The target is TsaE, a tRNA threonylcarbamoyladenosine biosynthesis protein from a candidate division Zixibacteria bacterium. The site centres on an exposed loop and the adjoining strand, which mix hydrophobic side chains with serines and open backbone, with charged residues nearby.

Target sequence: MEPISFLSDSEQKTQELAEDFARELQKGSLVALTGQLGAGKTVFARGLCRGLGFEGIVSSPSYTLVNIYKGRFRINHVDLYRIENTDEIADLDPDELFYPEGVTIIEWAEKIKQMLPARKWIIYLELAGKNKRRIEIFDSVWPDKIG

Starting minibinder, 89 residues: MSEEEKDVKDFTDLAKELGIEVTQKGDKLSVKPIKDDKEEPLKIIDSQIENAKQMNNKRAKKALKMLKLMKKALKDGSEVDIKEVLKNQ

In silico complex, binder last:
Amino acid sequence: MEPISFLSDSEQKTQELAEDFARELQKGSLVALTGQLGAGKTVFARGLCRGLGFEGIVSSPSYTLVNIYKGRFRINHVDLYRIENTDEIADLDPDELFYPEGVTIIEWAEKIKQMLPARKWIIYLELAGKNKRRIEIFDSVWPDKIG
Amino acid sequence: MSEEEKDVKDFTDLAKELGIEVTQKGDKLSVKPIKDDKEEPLKIIDSQIENAKQMNNKRAKKALKMLKLMKKALKDGSEVDIKEVLKNQ
Repeated sequence: MEPISFLSDSEQKTQELAEDFARELQKGSLVALTGQLGAGKTVFARGLCRGLGFEGIVSSPSYTLVNIYKGRFRINHVDLYRIENTDEIADLDPDELFYPEGVTIIEWAEKIKQMLPARKWIIYLELAGKNKRRIEIFDSVWPDKIG
Repeated sequence: MSEEEKDVKDFTDLAKELGIEVTQKGDKLSVKPIKDDKEEPLKIIDSQIENAKQMNNKRAKKALKMLKLMKKALKDGSEVDIKEVLKNQ
């Protein structure tokens, strides 16, 4: 299946795209957010959470690694920016993170590609010019450009 | 980096994620909202305190202590004694 590609010219648009995409998510879904620092991963995560019915504050849990929200389902929001060693994942209940009752959203997911389940959404965000971001959505298979 | 420097860095990094600037002067840490509005950071701090309470791991326990120190300082305008950041870490 070919990836879906969008251009976004604002944080608001990025959030709206993510909110719309959240309709594809169901219990057990895992979303791997990838891309460089500042490409909009947390903005996209906010949109996903909003689309899943969470109305509270979404902030990146880069220090604690995991935030838990309650939307239509439990939402595990993971940020692996600061992980130094994959052994740290063991302390975070990896069974629930990788096979969630609800939905798991992982920022910097490429750091643990081999640990992720076979079925997942992969979202790649990148700069595409001034104030523009390209957002690509892949089903289960890592594109070569992410490594 | 010494353990003390790492603990202060952890505090500063967590604060920055929350929209809070930390300035060290001697043994004291001053916290101020980056956008000159403490309302939003306080809401985020409360949300993260509730999240940290639900977790049973070392990062969450450390974060909970740091978040409580930040909340008090931000609300009171008081400074955080560095000893409090180093204690129980």

All structures and effects on binding here are computed with a model, not measured. Each mutant is built on the best design so far, called the reference, and compared with it.

How does M55N/R59D rate, given that binder Met55 rests on target Val66, while binder Arg59 hydrogen-bonds to the Tyr63 backbone, lies against Leu65 and forms a salt bridge with Glu88?

Harmful, the model predicts. The mutant finds no reliable placement on the target. Losing hydrophobic contact and putting a negative charge near target Glu88 could both contribute, but their effects cannot be separated.

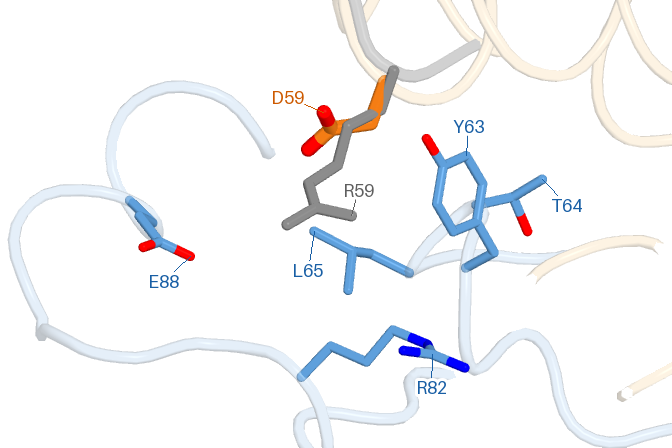
R59D, with the old side chain in gray, the new in orange, and target Tyr63, Leu65 and Glu88 among the blue residues. Throughout, dashed lines are the polar contacts of just the one model drawn; the description keeps to bonds found in a majority of the models.

Is binding better after I34A, which trims a binder loop residue that has no lasting contact with the target?

No, predicted binding is about the same, and the starting design remains the reference. Ala34 also stays clear of the target, which probably explains the indifference.

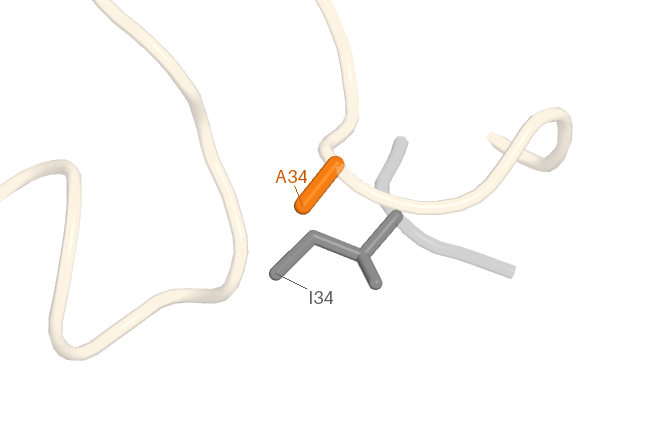
I34A, with no target residue near enough to draw.

Binder Glu17, in helix 1, hydrogen-bonds to target Ser62 and pairs with Arg82. Binder Asn51, in helix 2, touches target Asn67 and bonds to the Ile68 backbone. If the binder carried E17Q/N51Q, would binding get stronger?

No, it is expected to stay about the same, so neither substitution is kept. Gln17 rests on target Pro61 and bonds to the backbone of Ser62 and Tyr63, while its own backbone bonds to Ser59. Gln51 retains the bond to target Ile68. Binder Asp10 picks up a salt bridge to Arg82, but binder Arg59 nears that same positive charge and binder Gln48 loses its bond to Ser59. Gains and losses may cancel.

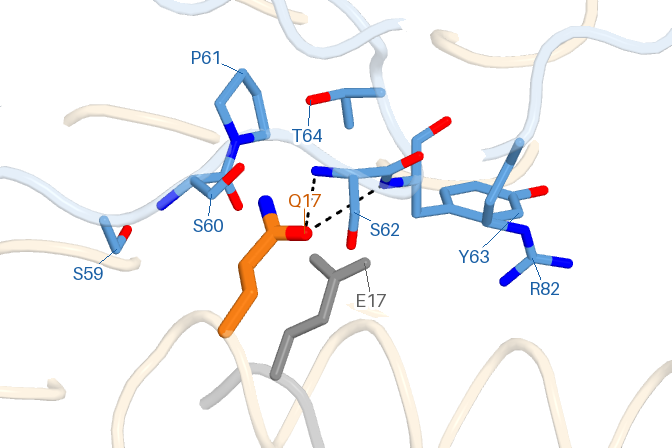
E17Q beside target Ser59, Pro61, Ser62, Tyr63 and Arg82.

Is complex formation favoured or disfavoured by E17Y, which removes the carboxylate that engages target Ser62 and Arg82?

Favoured, in the model, and this mutant becomes the reference. Tyr17 lies against target Ser62. Binder Gln48 moves its hydrogen bond from Ser59 to Ser62, and binder Gln54 now touches target Ile68 and makes a backbone hydrogen bond with Arg74. The original salt bridge appears dispensable, and the benefit may come partly from these adjustments elsewhere.

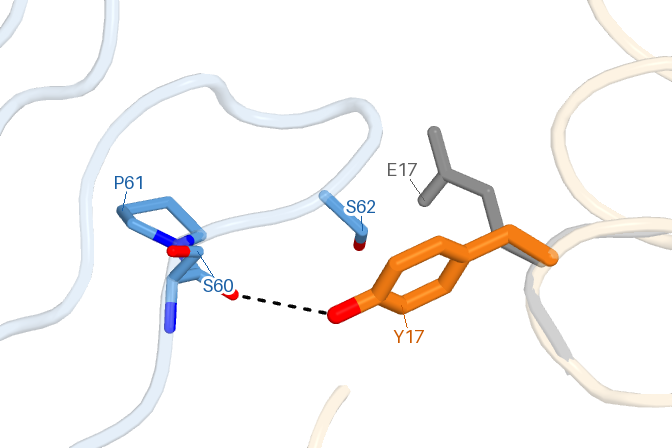
E17Y near target Ser60, Pro61 and Ser62, with the old binder overlaid on the new pose.

What kind of modification is Y17D/I44K, which replaces the ring lying on target Ser62 and a helix 2 isoleucine with no persistent target contact?

A beneficial one, by prediction, and both substitutions pass into the reference. The binder shifts, and Asp17 hydrogen-bonds to target Ser62 and to the backbone of Ser62 and Tyr63. Binder Asp13 pairs with target Arg82, and binder Gln48 trades Ser62 for Thr64, although bonds from binder Asp10 to Tyr63 and Asn51 to Val66 are lost. Lys44 only grazes target Ile57. A short carboxylate suits a loop's backbone NH groups, making Asp17 a plausible contributor, though this mutant does not isolate it.

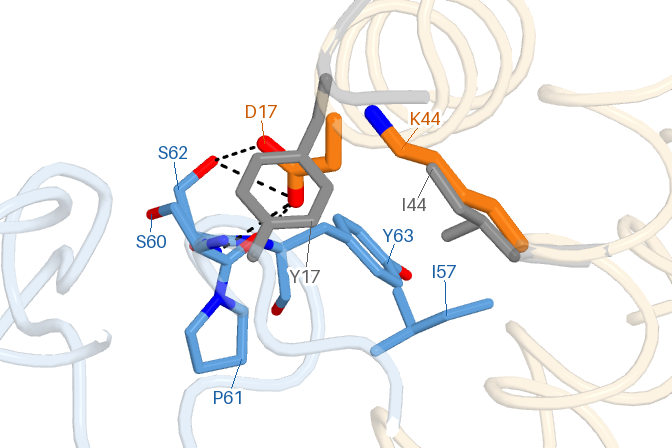
Y17D/I44K with target Ile57, Ser62 and Tyr63, the old binder overlaid on the new pose.

Binder Gln48 now hydrogen-bonds to target Thr64 and Asn67, while binder Asn51 meets Asn67 and the Ile68 backbone. Is binding better after Q48F/N51D, or not?

It is predicted to be far worse, and no dependable complex emerges. Phenylalanine cannot make glutamine's side-chain hydrogen bonds, and aspartate cannot donate one as asparagine does. Either loss might unseat helix 2 from the target strand.

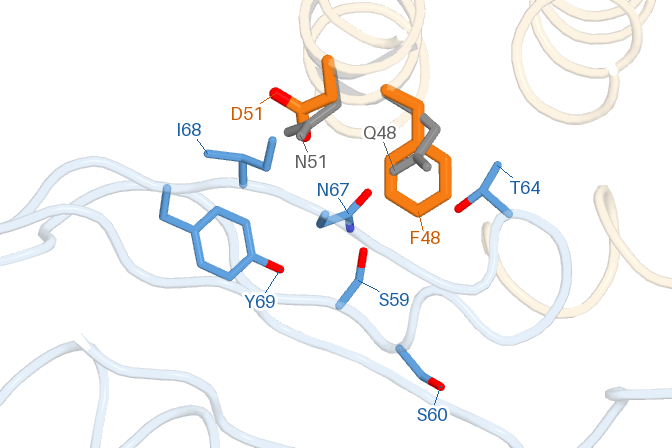
Q48F/N51D laid onto the reference pose, near target Thr64, Asn67 and Ile68.

Binder Asp7 has no regular partner on the target, and binder Ser47 just brushes target Ile57. Would D7A/S47A make binding stronger?

Yes, modelled binding strengthens, and the reference takes on both alanines. Ala7 remains out of contact, while Ala47 settles against target Ile57. A methyl group probably suits that hydrophobic neighbour better than a hydroxyl does. Alanine also favours helices, so either substitution could help.

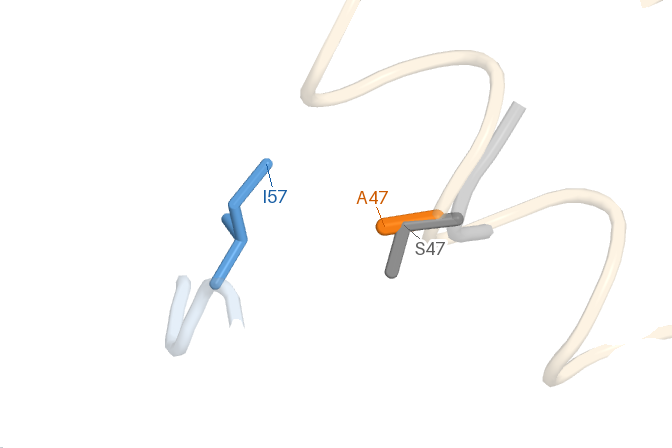
S47A next to target Ile57.

Does D10A, which shortens a helix 1 residue lying against target Tyr63, favour or disfavour the complex?

It disfavours it, according to the prediction. Ala10 still touches Tyr63, but binder Asn57 loses contact with target Asp91 and Leu92, and the backbone of binder Lys58 lets go of Asp91. Asp10 may help set an orientation that lets those other contacts form.

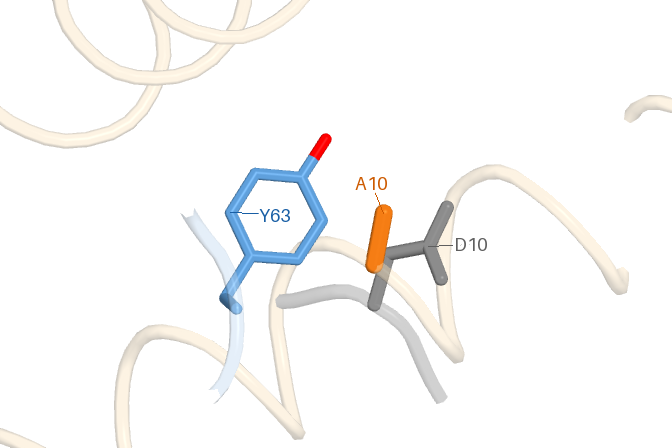
D10A next to target Tyr63.

Binder Asn57 sits against target Asp91 and Leu92. Binder Arg59 runs along target Tyr63, Thr64 and Leu65, bonding to the Tyr63 backbone and pairing with Glu88. How does N57M/R59K rate?

Harmful, in the computed comparison. Met57 touches only Leu92, and Lys59 keeps the backbone bond without the packing or salt bridge. Binder Lys58 also loses its bond to Asp91. Positive charge alone may not replace arginine's reach and broad guanidinium group, although the methionine could share the blame.

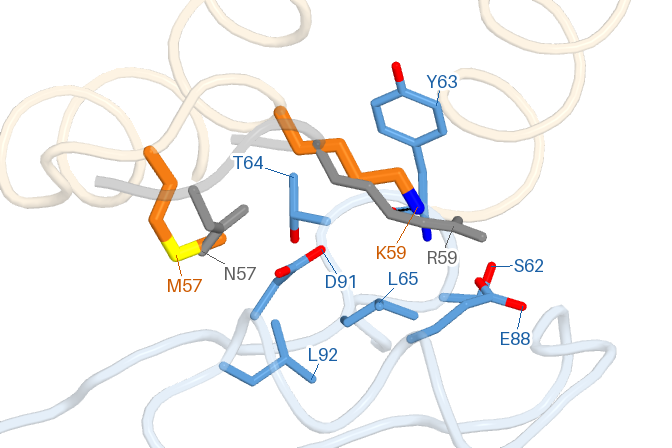
N57M/R59K among target Tyr63, Leu65, Glu88, Asp91 and Leu92.

Is binding better after K43W, at a helix 2 lysine that only skims target Ile57?

No, it is predicted to be much worse. Trp43 makes just as little contact with Ile57. Binder Asn51 gains packing on target Ile68, but binder Asn57 and Lys58 lose their hold on the Asp91 and Leu92 patch. The bulky ring may disturb how the binder sits, though its local contacts do not explain so large a drop.

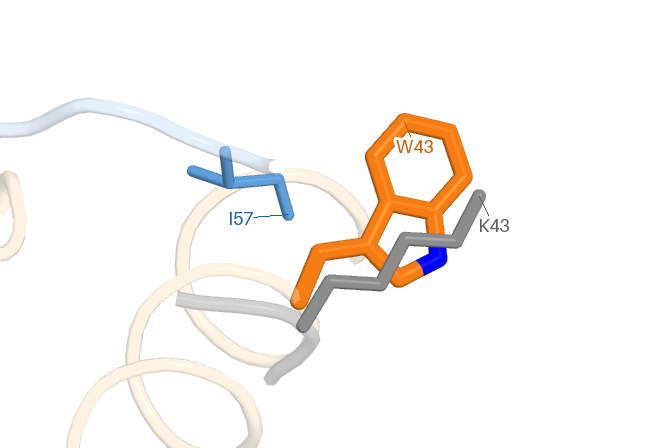
K43W next to target Ile57.

If the binder carried D17S, replacing the aspartate that bonds to target Ser62 and the backbone of Ser62 and Tyr63, would it bind more strongly?

No, it is expected to bind far more weakly. Ser17 bonds to Ser62 but misses the backbone. Binder Asn51 and Gln54 gain contacts along the target strand, while binder Ala47, Gln48 and Lys58 lose theirs with Ile57, Thr64 and Asp91, respectively. This single substitution suggests that Asp17's grip on the loop backbone anchors the present pose.

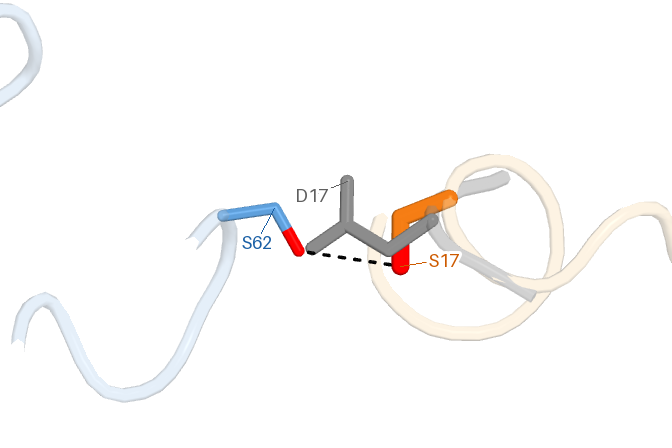
D17S beside target Ser62, with the old binder overlaid on the new pose.

Is complex formation favoured by D17L/Q48N, which changes that same loop-binding aspartate and the glutamine bonded to target Thr64 and Asn67?

It is strongly disfavoured in the model. Leu17 merely brushes target Ser60, Ser62 and Tyr63, and Asn48 hardly reaches Ser59 and Asn67. Binder Arg59 loses its packing on Tyr63, and binder Lys9 comes near the like charge of target Arg82. Leucine's side chain cannot hydrogen-bond, and asparagine is probably too short to stand in for glutamine.

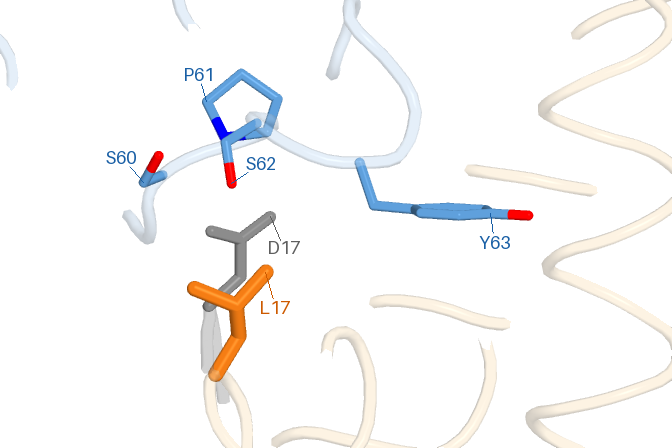
D17L beside target Ser60, Pro61, Ser62 and Tyr63.

With binder Asp17 holding the target's Ser62 loop and binder Lys58 bonding through its backbone to target Asp91, how does D17A/K58R rate?

Very harmful, by prediction. Ala17 and Arg58 make only glancing contact with Ser62 and Asp91, respectively. Binder Ala47 leaves target Ile57, and binder Gln48 loses Thr64. The resemblance to D17S points to the missing carboxylate, although K58R may contribute.

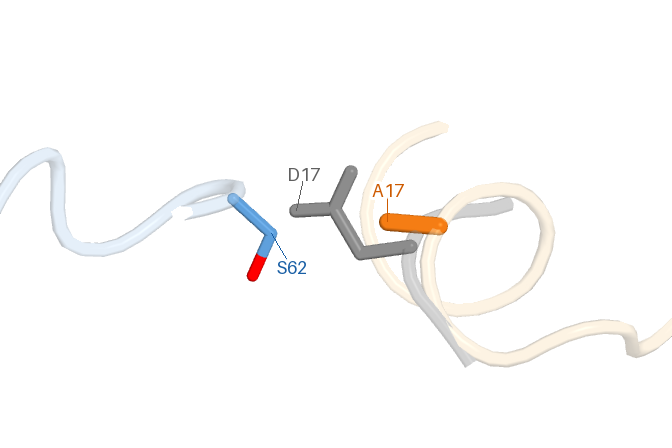
D17A beside target Ser62, with the old binder overlaid on the new pose.

Is binding better or not after M55L, where a binder loop methionine covers target Val66 and Ile68?

Computed binding is worse. Leu55 touches the same residues, so the contacts offer no explanation. Flexible, unbranched methionine may simply fit this surface more closely.

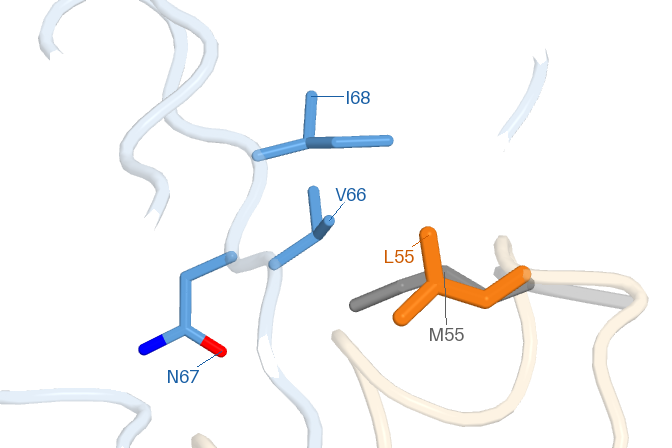
M55L against target Val66, Asn67 and Ile68.

Would binding strengthen with D10Y/Q48L, given that binder Asp10 rests on target Tyr63 and binder Gln48 bonds to Thr64 and Asn67?

No, it is predicted to weaken sharply. Tyr10 still meets Tyr63, but Leu48 only grazes target Ser59 and Asn67. Binder Asp13 loses its salt bridge to Arg82, and binder Asp17 its bond to the Ser62 backbone. Removing the amide at 48, adding bulk at 10, or both may loosen this polar network.

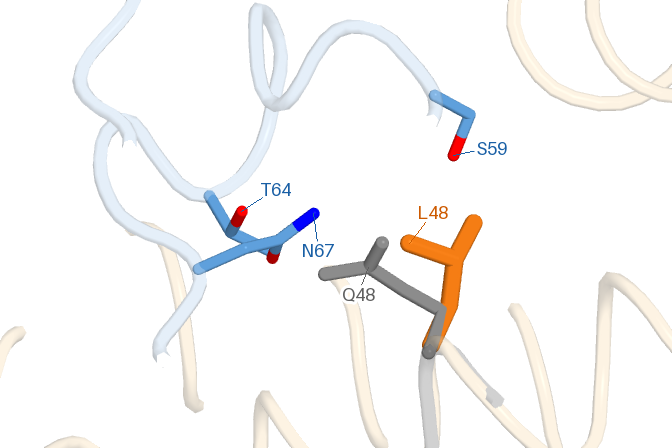
Q48L near target Ser59, Thr64 and Asn67.

Is the complex favoured or disfavoured by D10Y/K43L, which alters the aspartate against target Tyr63 and the lysine at the edge of target Ile57?

Heavily disfavoured, the model predicts, with no trustworthy pose from which to read contacts. Both mutants carrying Tyr10 fare badly, hinting that a large ring fits poorly there, but neither tests it alone. The reference is unchanged.

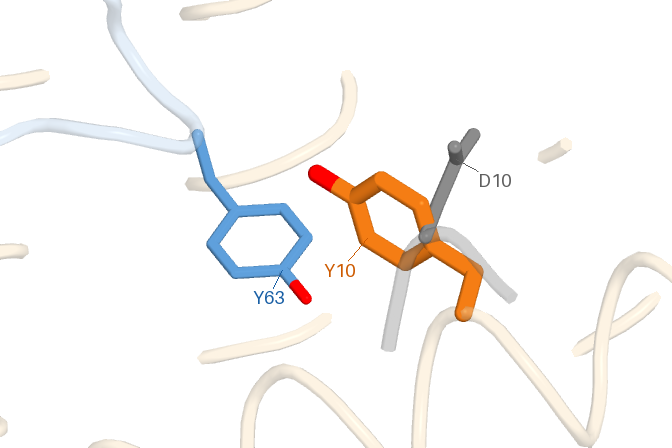
D10Y next to target Tyr63.

The best design overall carries D7A/E17D/I44K/S47A. Its interface is modelled with confidence, and it is predicted to bind far better than the starting design.

Final sequence: MSEEEKAVKDFTDLAKDLGIEVTQKGDKLSVKPIKDDKEEPLKKIDAQIENAKQMNNKRAKKALKMLKLMKKALKDGSEVDIKEVLKNQ

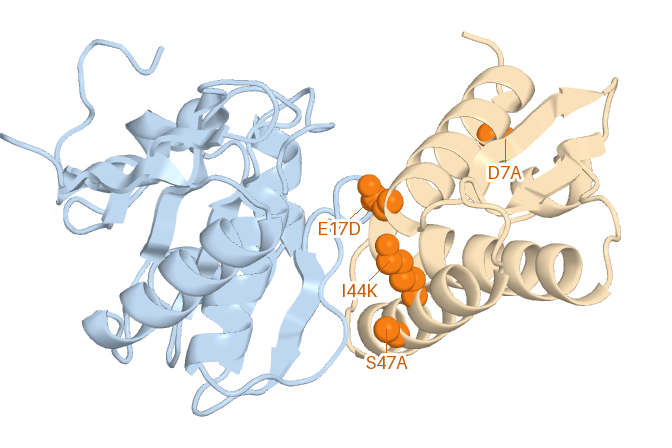
The whole final complex, with the target in pale blue, the binder in pale orange and side chains that differ from the start as orange spheres.

What does this target want from a binder?

The predictions favour well-placed hydrogen bonds to its loop and strand. In the final pose, that means aspartate at binder position 17 for the backbone of target Ser62 and Tyr63, glutamine at 48 for Thr64 and Asn67, and an amide at 51 for the Ile68 backbone. Complementary charges flank these bonds, with binder Asp13 facing target Arg82 and binder Arg59 reaching Glu88.

The favoured packing is close and modest in size: alanine at binder position 47 against target Ile57, methionine at 55 over Val66 and Ile68, and binder Asp10, Leu14, Ala63 and Met66 around target Tyr63. Binder Asn57 and the Lys58 backbone hold the target's Asp91 region, a contact that many poorer mutants lose.

The predictions argue against serine in place of binder Asp17, alanine at 10, tryptophan at 43 and leucine at 55. With less certainty, because the substitutions come in pairs, they also discourage alanine or leucine at 17, tyrosine at 10, and replacing binder Gln48 or Arg59.